The target is DksA, a transcription factor from Pseudomonadota that binds RNA polymerase. The binder is a 74-residue minibinder.

Target sequence: MSEPITLPEGYQPSEEETYMNDYQLEFFRRRLLAWKNELQQEENHASELLQENDWRQADDVDRASLESDTTLELRTTERYHKLIKKIDEALERIQDGSFGYCDETGEEIGLKRLLARPIATLSIEAKERQERLEKQHRKS

Starting binder: SELVDKLIKDAMEYLDLVKAFIGDDDEELGVLILAAYLILVKMRKSKNPEKYLRDVVELMEKIVERVRERAEAQ

In silico complex, binder last:
Amino acid sequence: MSEPITLPEGYQPSEEETYMNDYQLEFFRRRLLAWKNELQQEENHASELLQENDWRQADDVDRASLESDTTLELRTTERYHKLIKKIDEALERIQDGSFGYCDETGEEIGLKRLLARPIATLSIEAKERQERLEKQHRKS
Amino acid sequence: SELVDKLIKDAMEYLDLVKAFIGDDDEELGVLILAAYLILVKMRKSKNPEKYLRDVVELMEKIVERVRERAEAQ
Repeated sequence: MSEPITLPEGYQPSEEETYMNDYQLEFFRRRLLAWKNELQQEENHASELLQENDWRQADDVDRASLESDTTLELRTTERYHKLIKKIDEALERIQDGSFGYCDETGEEIGLKRLLARPIATLSIEAKERQERLEKQHRKS
Repeated sequence: SELVDKLIKDAMEYLDLVKAFIGDDDEELGVLILAAYLILVKMRKSKNPEKYLRDVVELMEKIVERVRERAEAQ
């Protein structure tokens, strides 16, 4: 009973079924795993491109330009790793039964929000509150 | 090379528009946009920029598709 669930071909989560039933959870699990795999492949490919030396010559490389490229590479790598970590956390929430429910309120996050952002952990209301606090710190 | 320069400029302008539209609200698009910027910068500095065209096209197609999916979800 705890083994993988076979999804019907073409299955899509809908509001007409029980929220976060076994089919919906398996759908999001597969979507998260596919996304993680794509991100890992993208990161590896980007790293390979950055290591190519088709433009670098000892005396032709502008030091300021090289530093800018290194900063972009580090930001890109950091962003991939942070996103992959959030995907892993979402997969853990599927396993422990908390996926789809707001961390602050316990309310349903909602299918529409999760289809667009499957790593969301807050309802719209809680997210808006968090953004107000962040804006107060930045604007002051 | 003029054709390549125009492609890079047009692609970066599109990425800027998408970034402005989504802000910080879509981490998936954010990663794709940053990866696309990375390849476009490398392409601009390359002695053989045409070798990156396939990679750029594939990333831009993913970005366009994800923008479409986001619009349909709303």

The target's site includes helical stretches from Trp35 to Leu50 and Asp69 to Lys86, and an intervening loop from Glu52 to Arg56. All structures here, and all verdicts on binding, come from computation rather than measurement.

## Step 1: Lys47Arg

Is the Lys47Arg variant affinity-enhancing, affinity-reducing or neutral?

Result: Affinity-enhancing, by prediction. The starting binder has no reliable placement. Now its loop residue Arg47 lies against the target's Trp55 and Arg56 and hydrogen-bonds to the backbone of Asp54 and Trp55. Why lysine falls short is unclear. This variant becomes the current lead.

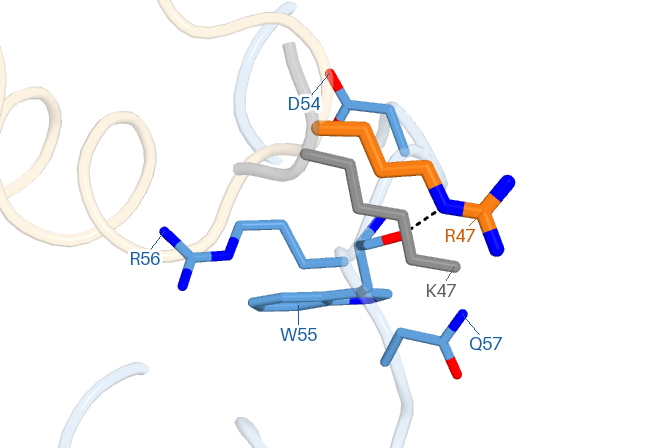
Lys47Arg near the target's Asp54, Trp55 and Arg56, with the old side chain gray, the new one orange and target residues blue. In every panel, a dashed line is a polar contact in that particular model; some don't hold up in repeat predictions, and the text doesn't count them.

## Step 2: Ser46Glu and Lys62Tyr

Should we expect Ser46Glu with Lys62Tyr to leave binding intact, or change it?

Result: Change it, much for the worse, in the model. No dependable pose remains. Loop residue Ser46 hydrogen-bonds to the target's Asp54, which could repel glutamate. Tyrosine cannot replace the salt bridges from Lys62, in helix 3, to the target's Glu38 and Glu42. Both mutations are dropped.

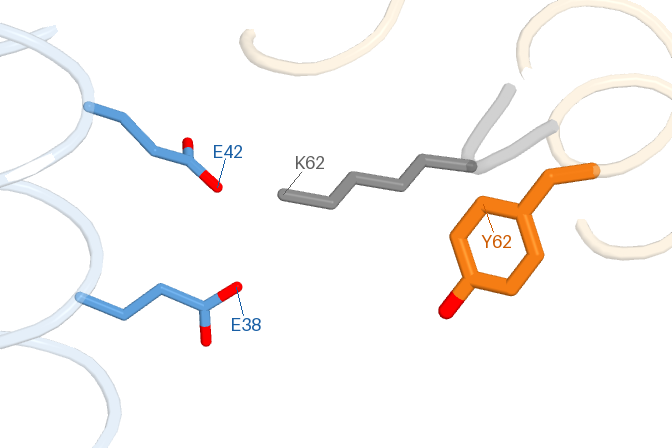
Lys62Tyr with the target's Glu38 and Glu42.

## Step 3: Val41Pro and Lys51Asp

Would a variant with Val41Pro and Lys51Asp lose grip on the target?

Result: Yes, its predicted grip loosens sharply, and its placement becomes uncertain. Val41 only grazes the target's Asp69, but proline could disrupt helix 2. Lys51 forms salt bridges with the target's Glu52 and Asp54, where aspartate would face like charges. Neither is kept.

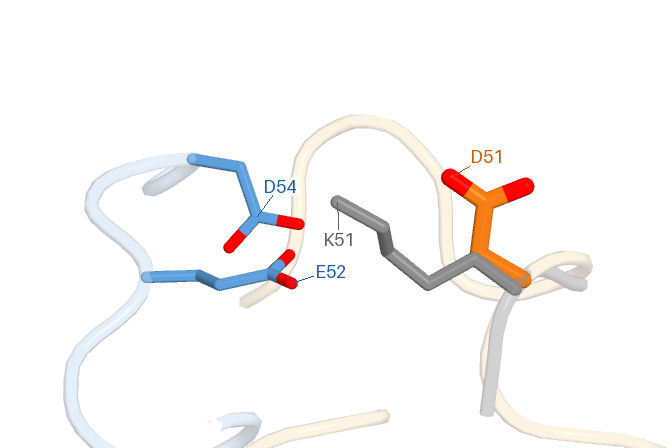
Lys51Asp, overlaid on the earlier pose, with the target's Glu52 and Asp54.

## Step 4: Ile22Val and Ala35His

Would Ile22Val with Ala35His be a step backward?

Result: No, a large predicted step forward. In helix 2, Ala35 meets only the target's Tyr80. His35 also reaches Glu42, His45, Ala46 and Thr76, hydrogen-bonding to His45 and Tyr80. Position 22 has no lasting target contact either way, so the larger, polar histidine is the likelier cause, though it is not tested alone. Both join the current lead.

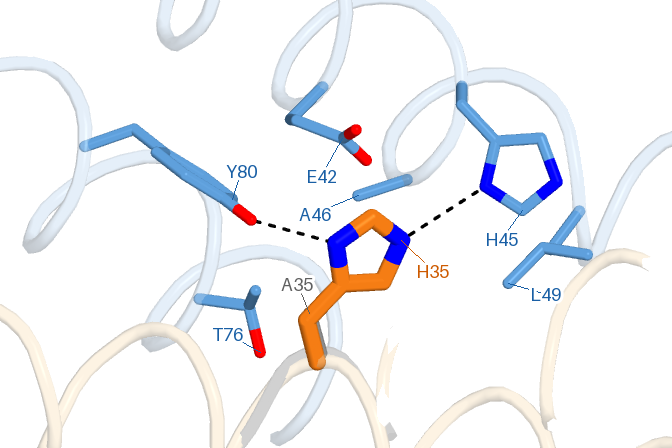
Ala35His among the target's Glu42, His45, Ala46, Thr76 and Tyr80.

## Step 5: Val31Tyr and Asp55Leu

Does Val31Tyr with Asp55Leu enhance affinity, reduce it or neither?

Result: Predicted affinity falls. Tyr31 keeps valine's contacts with the target's Arg79 and Tyr80 and adds Leu39 and Leu83. Leu55, in helix 3, trades aspartate's hydrogen bond to the target's His45 for contact with Ala46 and Leu49. The binder's His35 loses His45 too, suggesting that added greasy contact does not repay these polar bonds. Both are discarded.

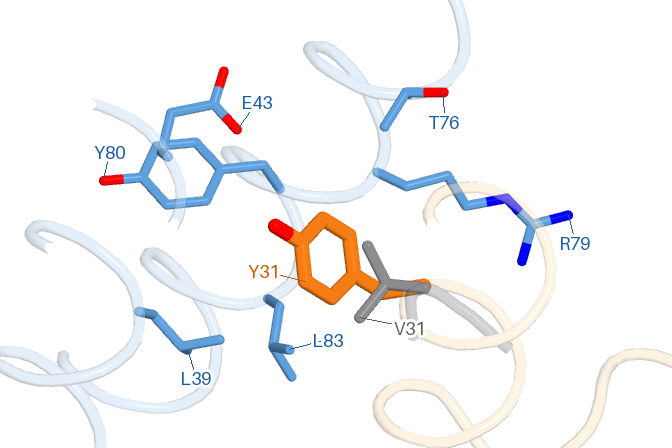
Val31Tyr near the target's Leu39, Arg79, Tyr80 and Leu83.

## Step 6: Lys42Glu and Tyr52Leu

Does binding survive Lys42Glu with Tyr52Leu unchanged?

Result: No, modelled binding worsens. Lys42, in helix 2, forms a salt bridge with the target's Asp54. Glu42 forfeits it and, despite a hydrogen bond to Trp55, sits near the like-charged Asp69. The binder's Tyr52 touches the target's Leu49 and hydrogen-bonds to Asp54, while leucine does neither. The current lead stands.

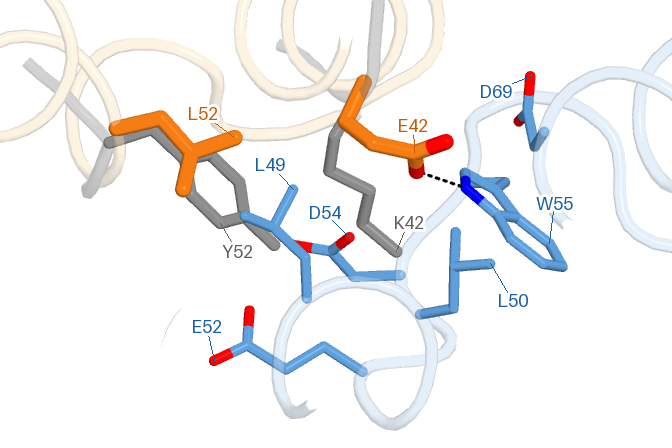
Lys42Glu and Tyr52Leu with the target's Leu49, Asp54, Trp55 and Asp69.

## Step 7: Glu28Asp and Leu38Val

If Glu28Asp and Leu38Val were made, would the binder's grip loosen?

Result: Yes, greatly, by prediction. Position 28 touches the target's Trp35 with either acid. Leu38, midway along helix 2, nestles among the target's Ala46, Leu49, Leu50, Leu72 and Glu73. Valine misses Ala46 and Glu73 and plausibly underfills the space. Neither is kept.

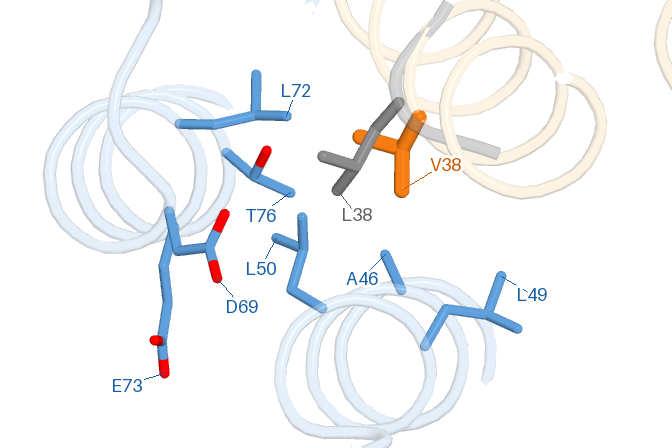
Leu38Val among the target's Ala46, Leu49, Leu50, Leu72 and Glu73.

## Step 8: Arg44Glu

Would Arg44Glu set this binder back?

Result: No, the prediction is more like standing still. Late in helix 2, Arg44 just brushes the target's Arg56, and Glu44 makes a backbone hydrogen bond with it. Side-chain charge seems to matter little here. The current lead retains arginine.

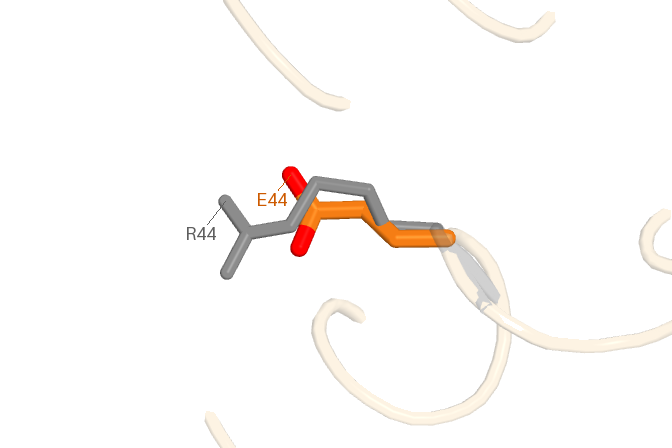
Lys42's neighbor Arg44Glu, with no target residue close enough to draw.

## Step 9: Lys42Leu

How should Lys42Leu be classed: affinity-enhancing, affinity-reducing or neutral?

Result: Strongly affinity-reducing in the model, which finds no trustworthy pose. Lysine rests against the target's Trp55, hydrogen-bonds to the Glu52 backbone and pairs with Asp54. Leucine offers only hydrocarbon, so this lone mutation suggests that the charged tip matters. Lys42 stays.

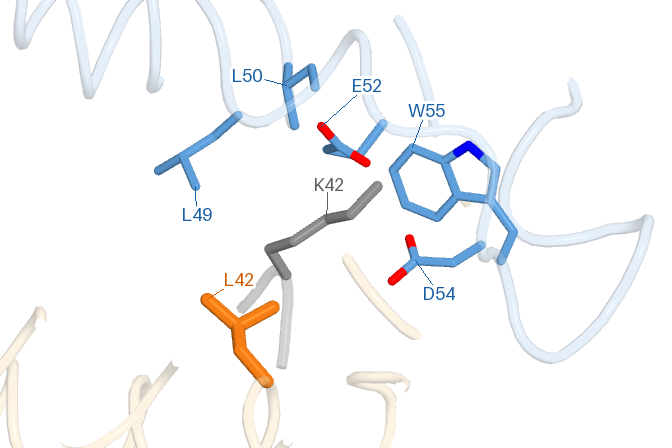
Lys42Leu, overlaid on the earlier pose, with the target's Glu52, Asp54 and Trp55.

## Step 10: Leu38Tyr and Ala73Ile

Should we expect Leu38Tyr with Ala73Ile to preserve binding, or change it?

Result: Change it, with a steep predicted decline. Tyr38 keeps most of leucine's contacts and hydrogen-bonds to the target's Leu50 backbone. Near the binder's end, Ile73 meets the target's Ala116, where alanine skims Lys112. However, the binder's Lys42 leaves Asp54 and Trp55 for Asp69, so added bulk may shift the interface. Both are dropped.

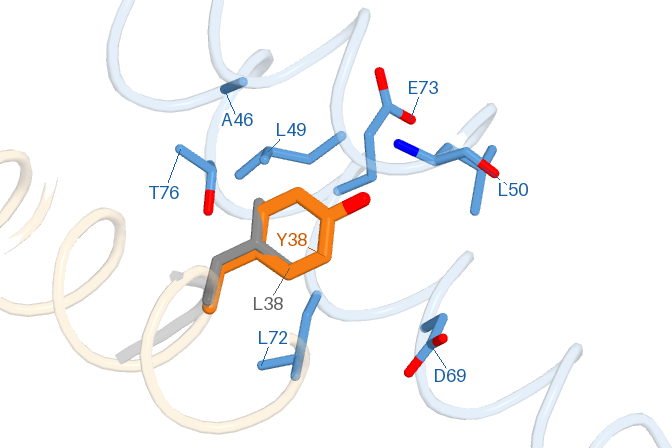
Leu38Tyr among the target's Ala46, Leu49, Leu50, Leu72 and Glu73.

## Step 11: Glu28Lys and Lys42Arg

Would a variant carrying Glu28Lys and Lys42Arg lose grip?

Result: Yes, its computed grip loosens. Lys28 still touches the target's Trp35, and Arg42 preserves the Asp54 salt bridge while adding a hydrogen bond to the Leu50 backbone. Yet the binder's His35 loses the target's His45 and Thr76. Either mutation could be responsible, and neither is kept.

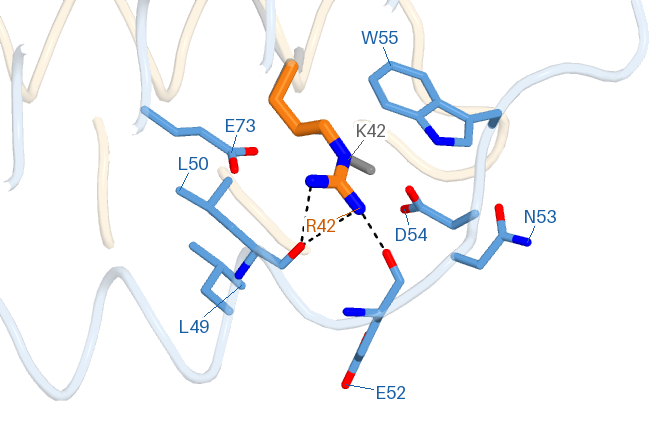
Lys42Arg with the target's Leu50, Glu52, Asp54 and Trp55.

## Step 12: Leu34Arg and Asp55Phe

Would Leu34Arg with Asp55Phe be a step backward?

Result: Yes, predicted binding worsens greatly, with no credible placement. Leu34, in helix 2, lies against the target's Thr76 and Arg79, where another arginine could be repelled. Phenylalanine cannot make Asp55's hydrogen bond to the target's His45. The current lead is unchanged.

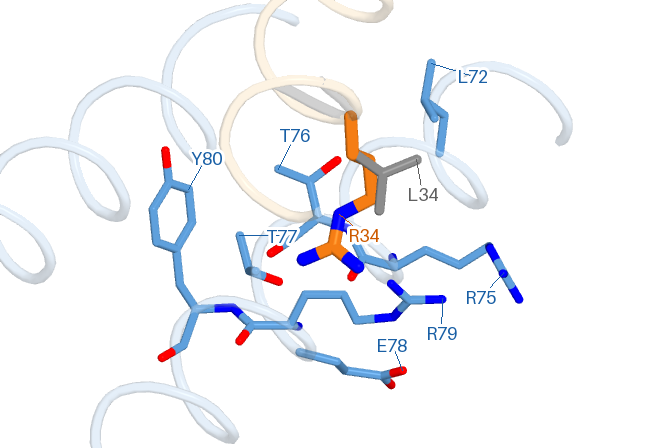
Leu34Arg, overlaid on the earlier pose, near the target's Arg75, Thr76 and Arg79.

## Step 13: Arg47Val and Lys51Leu

Is Arg47Val with Lys51Leu affinity-enhancing, affinity-reducing or neutral?

Result: About neutral, by prediction. Val47 loses the target's Trp55 but keeps the backbone hydrogen bond with Asp54 and contact with Arg56. Leu51 gives up the salt bridges to Glu52 and Asp54. Despite step 1, arginine now looks dispensable, perhaps because the rest of the interface has changed. Neither mutation is adopted.

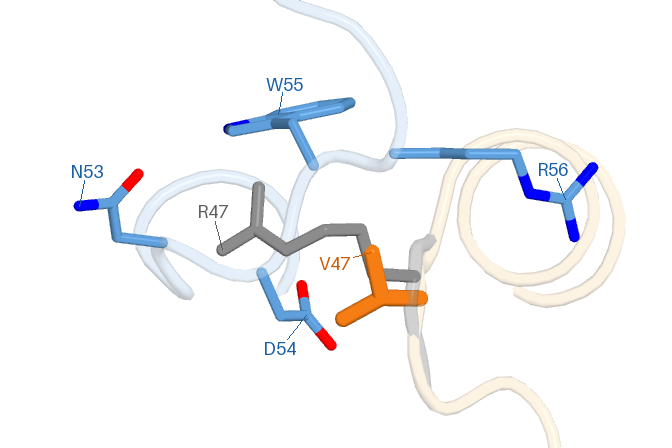
Arg47Val beside the target's Asp54, Trp55 and Arg56.

## Step 14: Leu59Ile and Ala73Ser

Will Leu59Ile with Ala73Ser leave binding intact?

Result: No, it is expected to worsen. In helix 3, position 59 loses a faint contact with the target's Glu42, while Ser73 grazes Lys112 and Ala116. The binder's Lys42 also loses its Asp54 salt bridge, which these peripheral changes do not readily explain. Both are discarded.

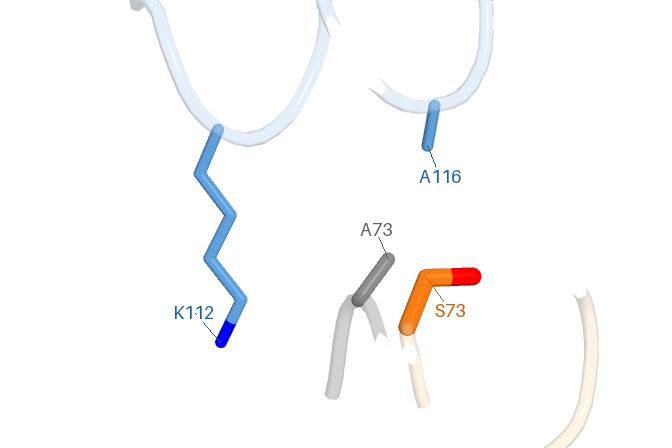
Ala73Ser near the target's Lys112 and Ala116.

## Step 15: Asp26Ser and Met43Ala

With Asp26Ser and Met43Ala, would the binder lose grip?

Result: No, its predicted grip tightens. Neither position 26, in a loop, nor 43, in helix 2, engages the target consistently before or after. Elsewhere, the binder's Glu28 gains a hydrogen bond to the target's Trp35, Val31 meets Thr76, and Arg66 pairs with Glu38. The benefit is presumably indirect. Both join the current lead.

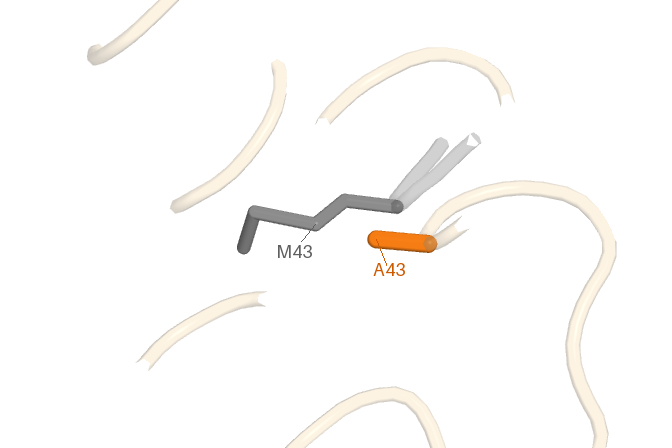
Met43Ala, with no target residue close enough to draw.

## Step 16: Leu15Ala and Val57Asp

Would Leu15Ala with Val57Asp be a setback?

Result: Yes, computed binding worsens. Neither position holds a target contact before or after, although the binder's Val31 loses the target's Thr76. Shrinking one hydrophobic side chain and charging another may unsettle the binder's own helices. Neither is kept.

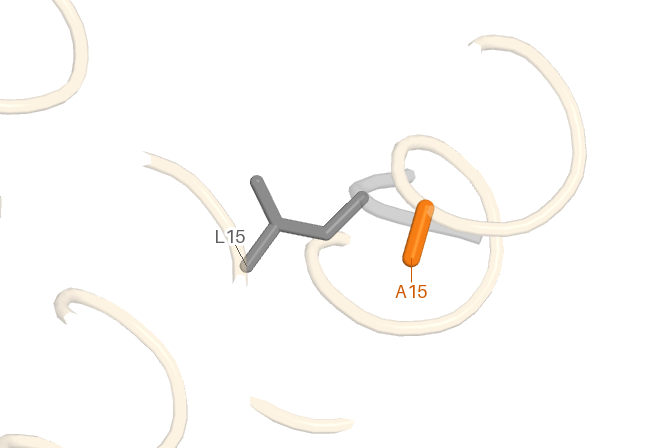
Leu15Ala, with the old binder overlaid on the new pose and no target residue close enough to draw.

## What the target asks of a binder

The best design comes from step 15 and carries Ile22Val, Asp26Ser, Ala35His, Met43Ala and Lys47Arg. It has a confidently modelled interface and far better predicted binding than the start.

Final binder: SELVDKLIKDAMEYLDLVKAFVGDDSEELGVLILHAYLILVKARKSRNPEKYLRDVVELMEKIVERVRERAEAQ

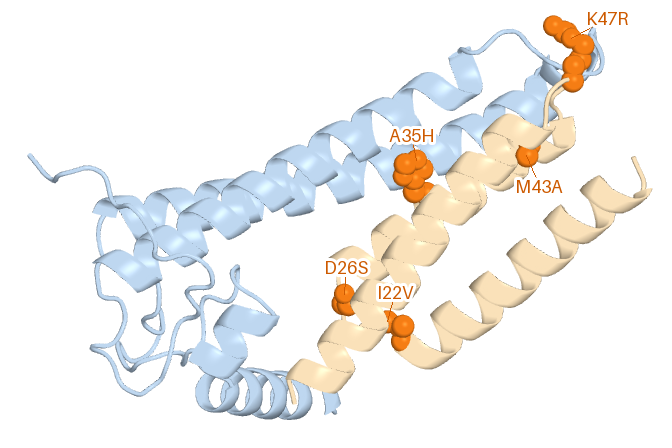
The final complex, with the target pale blue, the binder pale orange and mutated side chains as orange spheres.

The predictions favor an interface carried by binder helix 2. Modest hydrophobic side chains at 31, 34, 38 and 39 cover the target's helices, with leucine preferred at 38. Histidine at 35 hydrogen-bonds to the target's His45 and Tyr80, and aspartate at 55 also engages His45.

Around this center, the predictions favor lysine at 42, serine at 46 and tyrosine at 52, all bonding to the target's Asp54. Positive side chains at 62 and 66 meet the target's Glu38, while glutamate at 27 pairs with its Lys86 and Arg117. Position 44 appears tolerant, as do 47 and 51 within limits.

They disfavor losing the charge at 42 and, on less certain evidence from paired mutations, resizing 38, making 55 hydrophobic, facing like charges, putting proline in helix 2 or stripping hydrophobic residues that may support the binder's fold.